How can a small helical protein cover a surface that mixes exposed aromatic rings, which need shielding from water, with charged groups, which need partners? That is the problem posed by this site on ribosomal protein S18-alanine N-acetyltransferase from Myxococcota. All structures and binding outcomes here are computed, and none comes from an assay.

Target sequence: MLVRPMDPADRARVVEIAGLGDQELDVDAELARSWARIWTAGDPVVAFLLAWAVADELHVINVATHPDHRRCGAARALLAELLTHARANRVRLVVLEVRRSNRAALSLYRSHGFCAMGIRRGYYADNAEDAIEMMLAIDPQSGQILPGRDEIALPEV

Starting binder, the first parent sequence: MSDREEEYERLMELLKKLEAILEFIKDNSSSDPSDPEYDRQIRDWLVDEMFELFEKLMEMADSEEEREEVKEVMREVIQVFRKFFQRSN

In silico complex, binder last:
Amino acid sequence: MLVRPMDPADRARVVEIAGLGDQELDVDAELARSWARIWTAGDPVVAFLLAWAVADELHVINVATHPDHRRCGAARALLAELLTHARANRVRLVVLEVRRSNRAALSLYRSHGFCAMGIRRGYYADNAEDAIEMMLAIDPQSGQILPGRDEIALPEV
Amino acid sequence: MSDREEEYERLMELLKKLEAILEFIKDNSSSDPSDPEYDRQIRDWLVDEMFELFEKLMEMADSEEEREEVKEVMREVIQVFRKFFQRSN
Repeated sequence: MLVRPMDPADRARVVEIAGLGDQELDVDAELARSWARIWTAGDPVVAFLLAWAVADELHVINVATHPDHRRCGAARALLAELLTHARANRVRLVVLEVRRSNRAALSLYRSHGFCAMGIRRGYYADNAEDAIEMMLAIDPQSGQILPGRDEIALPEV
Repeated sequence: MSDREEEYERLMELLKKLEAILEFIKDNSSSDPSDPEYDRQIRDWLVDEMFELFEKLMEMADSEEEREEVKEVMREVIQVFRKFFQRSN
């Protein structure tokens, strides 16, 4: 699946996908921020990932896939590109949060070396669902993903 | 108190106010939806202000411990913003 940095021509499609996930995204603000990164997946675009660079940390802010294209591997492709970027830019830590009920995403992140570090109770406004905080550590010199372990128990699939 | 300690205390005070400001904006948008773009502008201004303060503190840091302290606080800042990005209807 094609993954690339967002093109200005993708604006309307990214806004559409964000809206379907009930997320408020100001694409123009993000494109103006030197510390923000947006990647798109697919041609035509079916998914995007927004991350913020915070010193040697990379914080995933949004990952959204169009509902009609969810099982096409877009999230996996976006994650692979994010990690390639992180290794190339001496990132030490990648941080994200995911719904406690999203077993597919939890499994995907764990398969790439993310570990569950905490629970944010009642985090998501729509249904008061908890978020699982996950982190992936990288050796900034070698780009090697460092082994870690969960600090909390994850729900079974 | 050093200049860095003063700026760090400012970051902590802003983080404390950030949750209250975002809740206030959310509550008043429900009561007075005259300009939903205004709420977005305030949010994005706050994001930019917090990042500027973060960069300033990182430049002022003298040790890896100080740098780690600032990064940990910024992680909490980002979690607050993530809450606000999610809307219920």

## Round 1

Problem: Does binding get worse or better with F54M+R75E+F85Y?

Solution: Much worse, by prediction. Binder Glu75, in helix 3, replaces a salt bridge to target Glu57 with a probable repulsion. Binder Met54 loses most of its packing, and loop residue Tyr85 leaves target Trp52 and Ile61 to hydrogen-bond with Glu30 and Arg33. The pose shifts, and the parent stays.

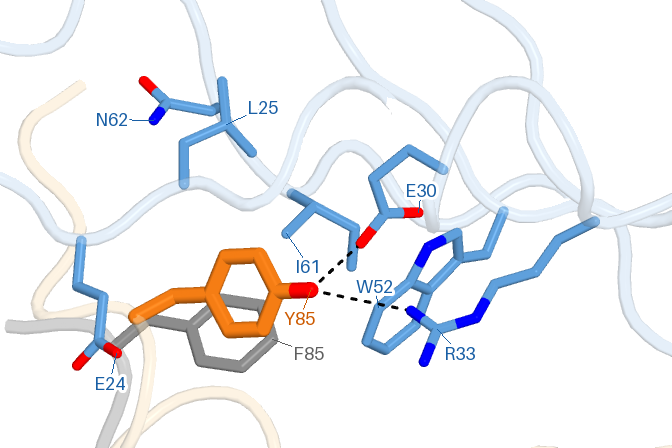
F85Y near target Glu30, Arg33 and Trp52, with the old side chain gray, the new one orange and target residues blue. The close-ups each come from a single predicted structure, whose polar contacts are dashed; the text goes by what most predictions agree on, which may be fewer bonds.

## Round 2

Problem: In which direction does D48E+E68I+R75Y push binding?

Solution: Downward, in the model. Binder Glu48 keeps the salt bridge to target Arg33, but Ile68 gives up one to target Arg92. Binder Tyr75 trades its pairing with target Glu57 for packing on Val95 and Met135 and a hydrogen bond to Glu133, perhaps a poor exchange. The parent is kept.

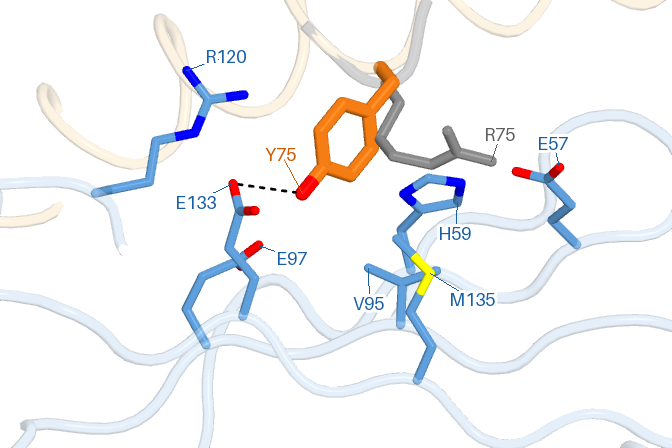
R75Y with target Glu57, His59, Val95, Glu133 and Met135.

## Round 3

Problem: Is binding gained or reduced with V47A+K83L?

Solution: Neither; predicted binding is about unchanged, so the parent stays. Binder Ala47, in helix 2, hardly reaches target Arg33, Trp35 and Trp52, suggesting that valine's packing there is dispensable. Binder Leu83 rests on target Tyr123 as lysine does.

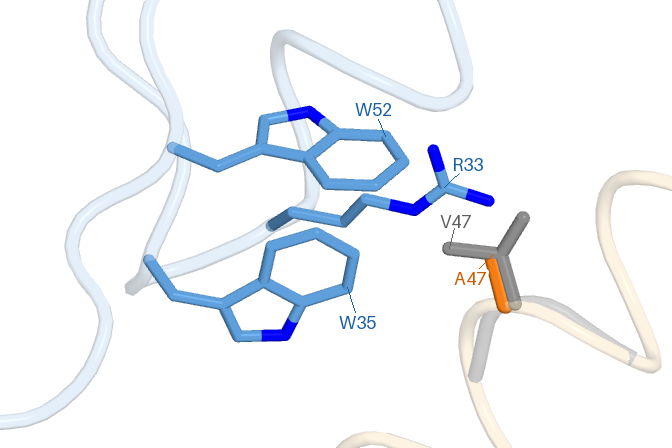
V47A with target Arg33, Trp35 and Trp52.

## Round 4

Problem: Comment on whether K71Y+I78H favours or disfavours binding.

Solution: It strongly disfavours predicted binding and is dropped. Binder Tyr71 reduces a salt bridge with target Asp56 to a hydrogen bond. Binder His78 loses isoleucine's contacts with target Trp52 and Val54, lying against His59 and Ile61 instead. Its ring may fit poorly against these strands.

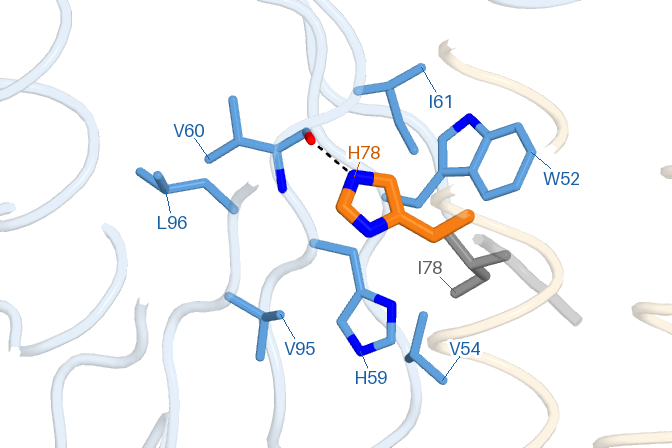
I78H with target Trp52, Val54, His59 and Ile61.

## Round 5

Problem: Does binding get worse or better with V47Q+D48W?

Solution: Most likely neither, in the model. Binder Gln47 still touches target Trp35 and Trp52. Binder Trp48 loses the salt bridge to target Arg33 but packs against it and Trp35, which may compensate. The parent stands.

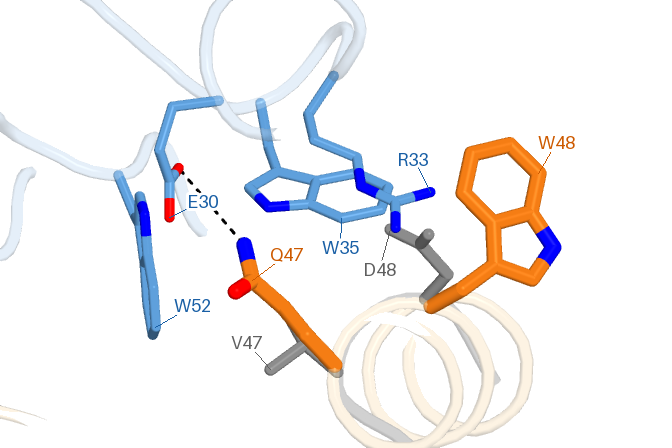
V47Q+D48W with target Arg33, Trp35 and Trp52.

## Round 6

Problem: In which direction does F51L+R82Y push binding?

Solution: Downward, as computed, so the parent stays. Binder Leu51, in helix 2, no longer reaches target Trp52. Binder Tyr82, in helix 3, packs against target Ile61 and Tyr123 but loses arginine's bonds to Glu97 and the Val60 backbone. A rigid ring may suit this polar spot badly.

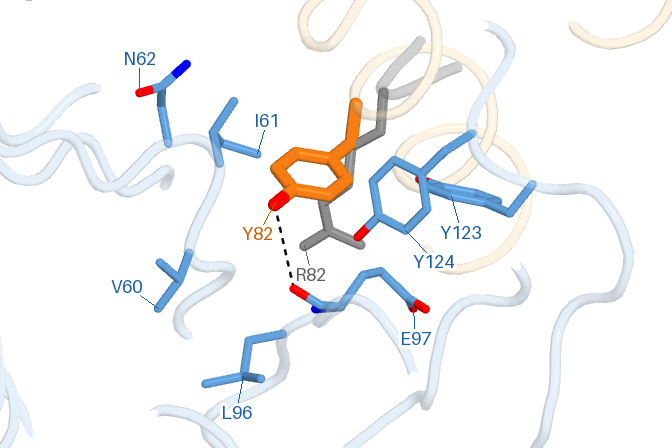
R82Y with target Val60, Ile61, Glu97 and Tyr123.

## Round 7

Problem: Is binding gained or reduced with F54M+R82S+K83L?

Solution: Neither, by prediction, and nothing is adopted. Binder Met54 still meets target Val54, and binder Leu83 meets target Tyr123. Binder Ser82 also forfeits arginine's bonds, so their loss alone probably does not explain round 6.

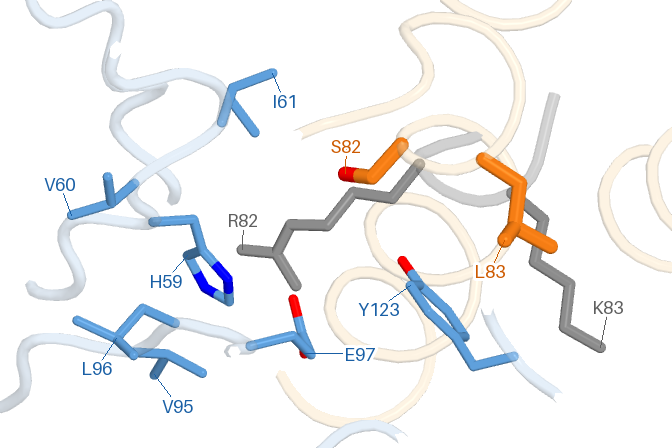
R82S+K83L with target Val60, Glu97 and Tyr123.

## Round 8

Problem: Comment on whether K83V+S88R favours or disfavours binding.

Solution: It does neither in the prediction. Binder Val83 keeps the contact with target Tyr123. Binder Arg88 adds packing on target Asp22 and a salt bridge to Asp126, but pairs formed by a terminal loop may be worth little. The parent stays.

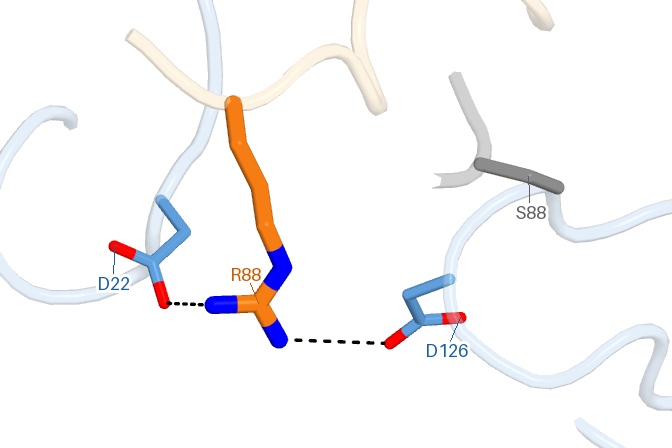
S88R with target Asp22 and Asp126, the old binder laid onto the new pose.

## Round 9

Problem: Does binding get worse or better with V47W+I78N+K83F?

Solution: Much worse, the model suggests. Binder Trp47 spreads across target Trp35, Trp52 and Val54, while binder Asn78 loses target Trp52 and binder Phe83 finds no stable partner. The pose shifts, possibly to accommodate the tryptophan. The parent is kept.

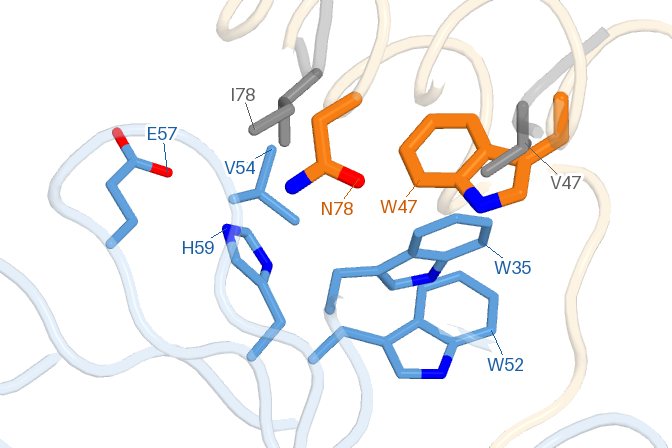
I78N+V47W with target Trp35, Trp52, Val54 and His59, the old binder laid onto the new pose.

## Round 10

Problem: In which direction does D44I+K71P+R82K push binding?

Solution: Nowhere; predicted binding stays put, as does the parent. Binder Ile44 escapes the like charges of target Asp26 and Glu30 but loses its salt bridge to Arg33. Binder Pro71 loses one to target Asp56. Binder Lys82 preserves the bonds to target Val60 and Glu97 and adds packing on Ile61. Gains and losses may cancel.

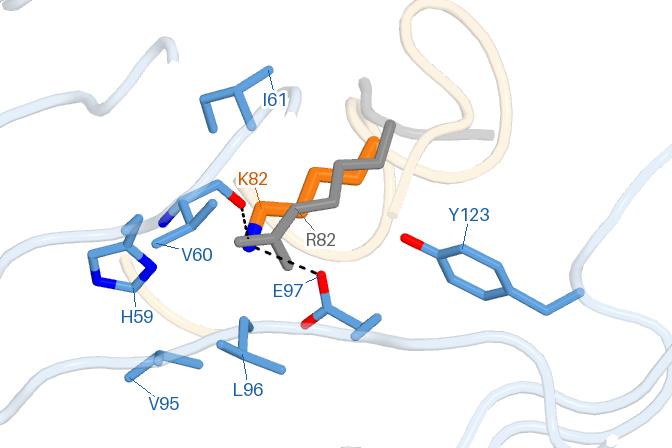
R82K with target Val60, Ile61 and Glu97.

## Round 11

Problem: Is binding gained or reduced with V47S+I78D?

Solution: Sharply reduced, by prediction, so the parent stays. Binder Ser47 makes little contact, but neither does the tolerated alanine of round 3. Suspicion therefore falls on binder Asp78, which hydrogen-bonds to target His59 yet puts a charge against Trp52, where shedding water is probably costly.

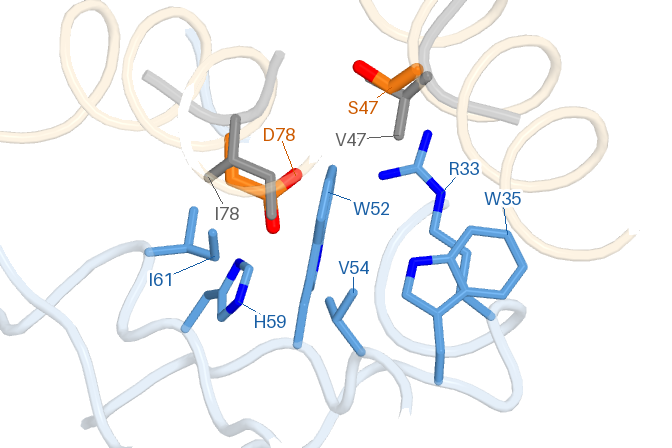
I78D+V47S with target Arg33, Trp52 and His59.

## Round 12

Problem: Comment on whether F54Y+M74Y favours or disfavours binding.

Solution: It strongly disfavours modelled binding and is discarded. Both binder tyrosines keep their predecessors' packing on target Val54, and Tyr54 adds a hydrogen bond to the target's Ala55 backbone. The contacts do not explain the drop.

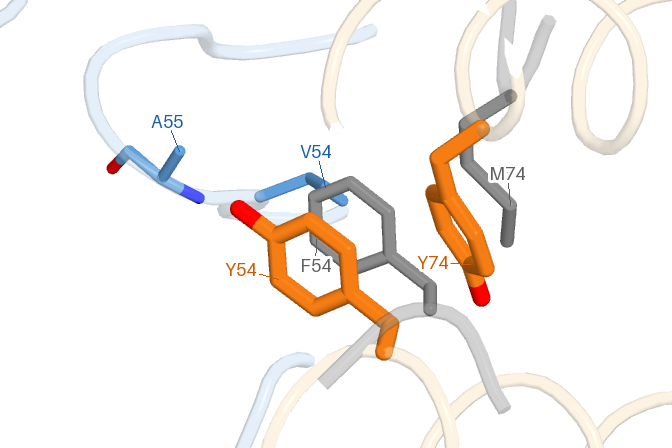
F54Y+M74Y with target Val54 and Ala55.

## Round 13

Problem: Does binding get worse or better with F51M+R82K?

Solution: Better, by prediction, and this becomes the parent sequence. Binder Met51 keeps target Trp35 and Val54 but releases Trp52, which binder Met50 now touches. Binder Lys82 retains the bonds to target Val60 and Glu97 and gains Ile61. Flexible chains may settle better here, though neither substitution is tested alone.

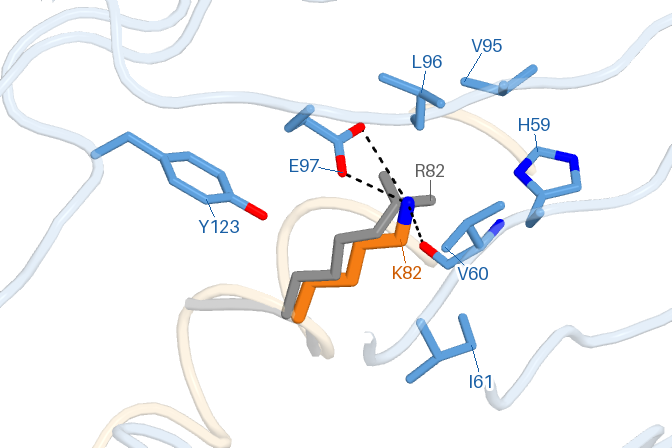
R82K with target Val60, Ile61 and Glu97.

## Round 14

Problem: In which direction does D44E+F54M+R87K push binding?

Solution: Nowhere, as computed, so the new parent stands. Binder Glu44 keeps aspartate's salt bridge to target Arg33 and its acidic neighbours. Binder Lys87, like arginine, hydrogen-bonds to the target backbone around Gly21. Binder Met54 loses steady contact at no evident cost.

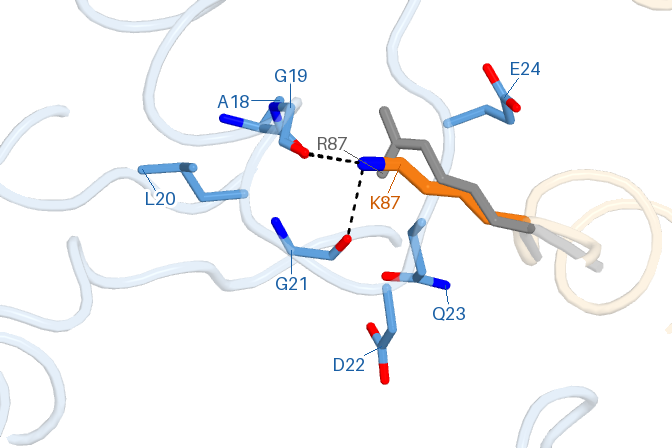
R87K with the target stretch from Ala18 to Glu24.

## Round 15

Problem: Is binding gained or reduced with D44N+M51F?

Solution: Neither, in the model, and the parent stays. Binder Asn44 swaps mixed charge interactions for hydrogen bonds to target Asp26 and Arg33. Binder Phe51 covers target Trp35 and Val54 as methionine does, which cautions against crediting methionine alone for round 13.

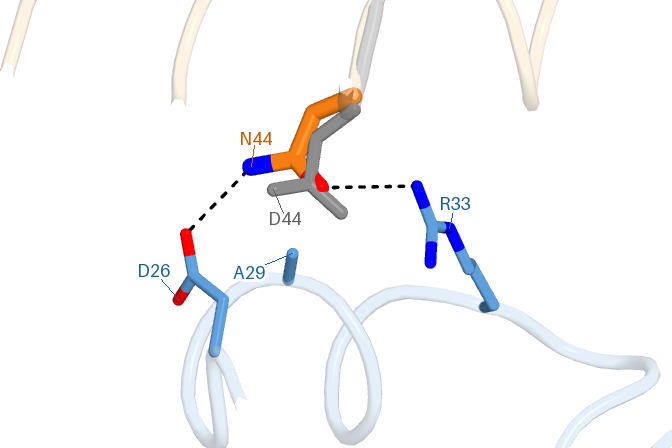
D44N with target Asp26, Ala29 and Arg33.

## Round 16

Problem: Comment on whether E76F+F85V favours or disfavours binding.

Solution: It disfavours predicted binding and is dropped. Binder Phe76 abandons the salt bridge to target Arg120 and finds no replacement. Binder Val85 touches target Leu25 but loses Trp52 and a backbone hydrogen bond to Glu24. Either loss could be responsible.

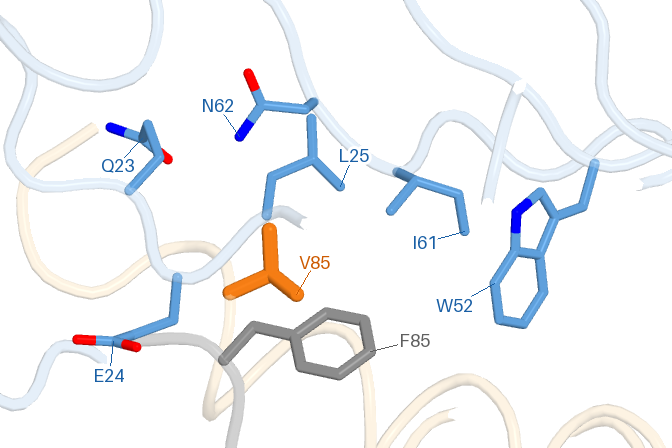
F85V with target Glu24, Leu25 and Trp52.

## Round 17

Problem: Does binding get worse or better with I78S+Q86G+R87A?

Solution: Better, the model predicts, and this becomes the parent sequence. Binder Ser78 keeps its contacts with target Trp52 and His59 and hydrogen-bonds to the latter, without aspartate's charge. The pose shifts: binder Gly86 leaves target Tyr123 and Ala125 to bond through its backbone to Arg99, and binder Ala87 releases the target loop around Asp22. Smaller side chains may permit a better seating, but the credit is shared.

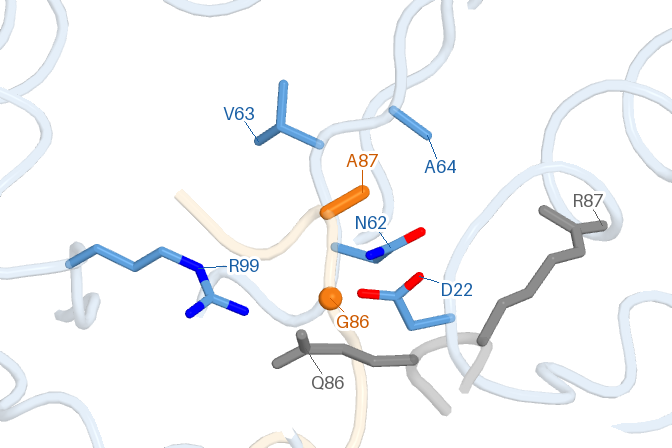
R87A+Q86G with target Asp22, Asn62, Val63 and Arg99, the old binder laid onto the new pose.

## Round 18

Problem: In which direction does K71E+E76L+K83P push binding?

Solution: Far downward by prediction, with no reliable pose to inspect. Binder Glu71 would reverse the charge facing target Asp56, and binder Leu76 cannot pair with target Arg120. Proline could distort helix 3 at position 83, where the parent's backbone bonds to target Tyr123 and Ala125. These explanations are inferences, and the parent stays.

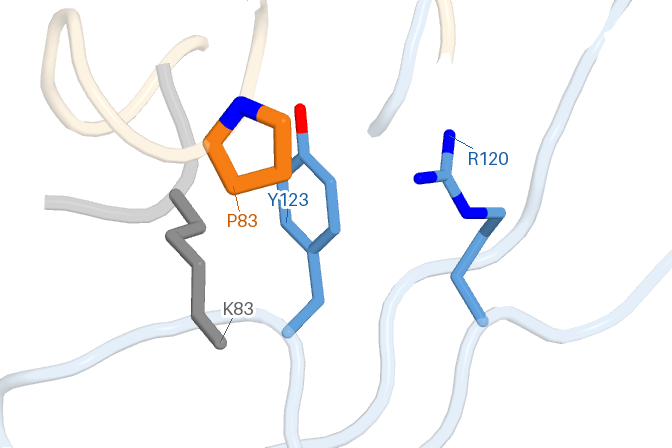
K83P with target Arg120 and Tyr123.

## What the target wants

The best design comes from round 17 and carries F51M+I78S+R82K+Q86G+R87A. It is predicted to bind better than the start, with a confidently modelled interface.

Final sequence: MSDREEEYERLMELLKKLEAILEFIKDNSSSDPSDPEYDRQIRDWLVDEMMELFEKLMEMADSEEEREEVKEVMREVSQVFKKFFGASN

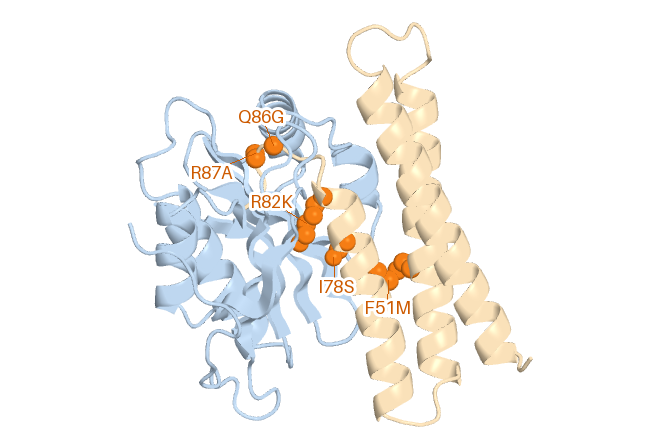
The final complex, target pale blue and binder pale orange, with side chains that differ from the start as orange spheres.

Because substitutions come in groups, the lessons for single positions are provisional. The predictions favour a nonpolar cover for the target's Trp35, Trp52, Val54 and Ile61, supplied by binder Val47, methionine or phenylalanine at 51, Phe54, Met74, Phe81 and Phe85. Around it they favour matched charges along helix 3: Lys71 to target Asp56, Arg75 to target Glu57, Glu76 to target Arg120 and Lys82 to target Glu97. Binder Gln79 adds hydrogen bonds nearby.

At binder position 78, facing target His59, the favoured design has a small, neutral serine, together with small loop residues at 86 and 87. Positions 44 and 48, facing target Arg33, appear tolerant, as does 83 for aliphatic side chains.

The predictions advise against acids at binder positions 71 and 75, histidine, asparagine or aspartate at 78, tryptophan at 47, paired tyrosines at 54 and 74, and proline at 83. Replacing Glu76 or Phe85 likewise occurs only in designs predicted to bind worse.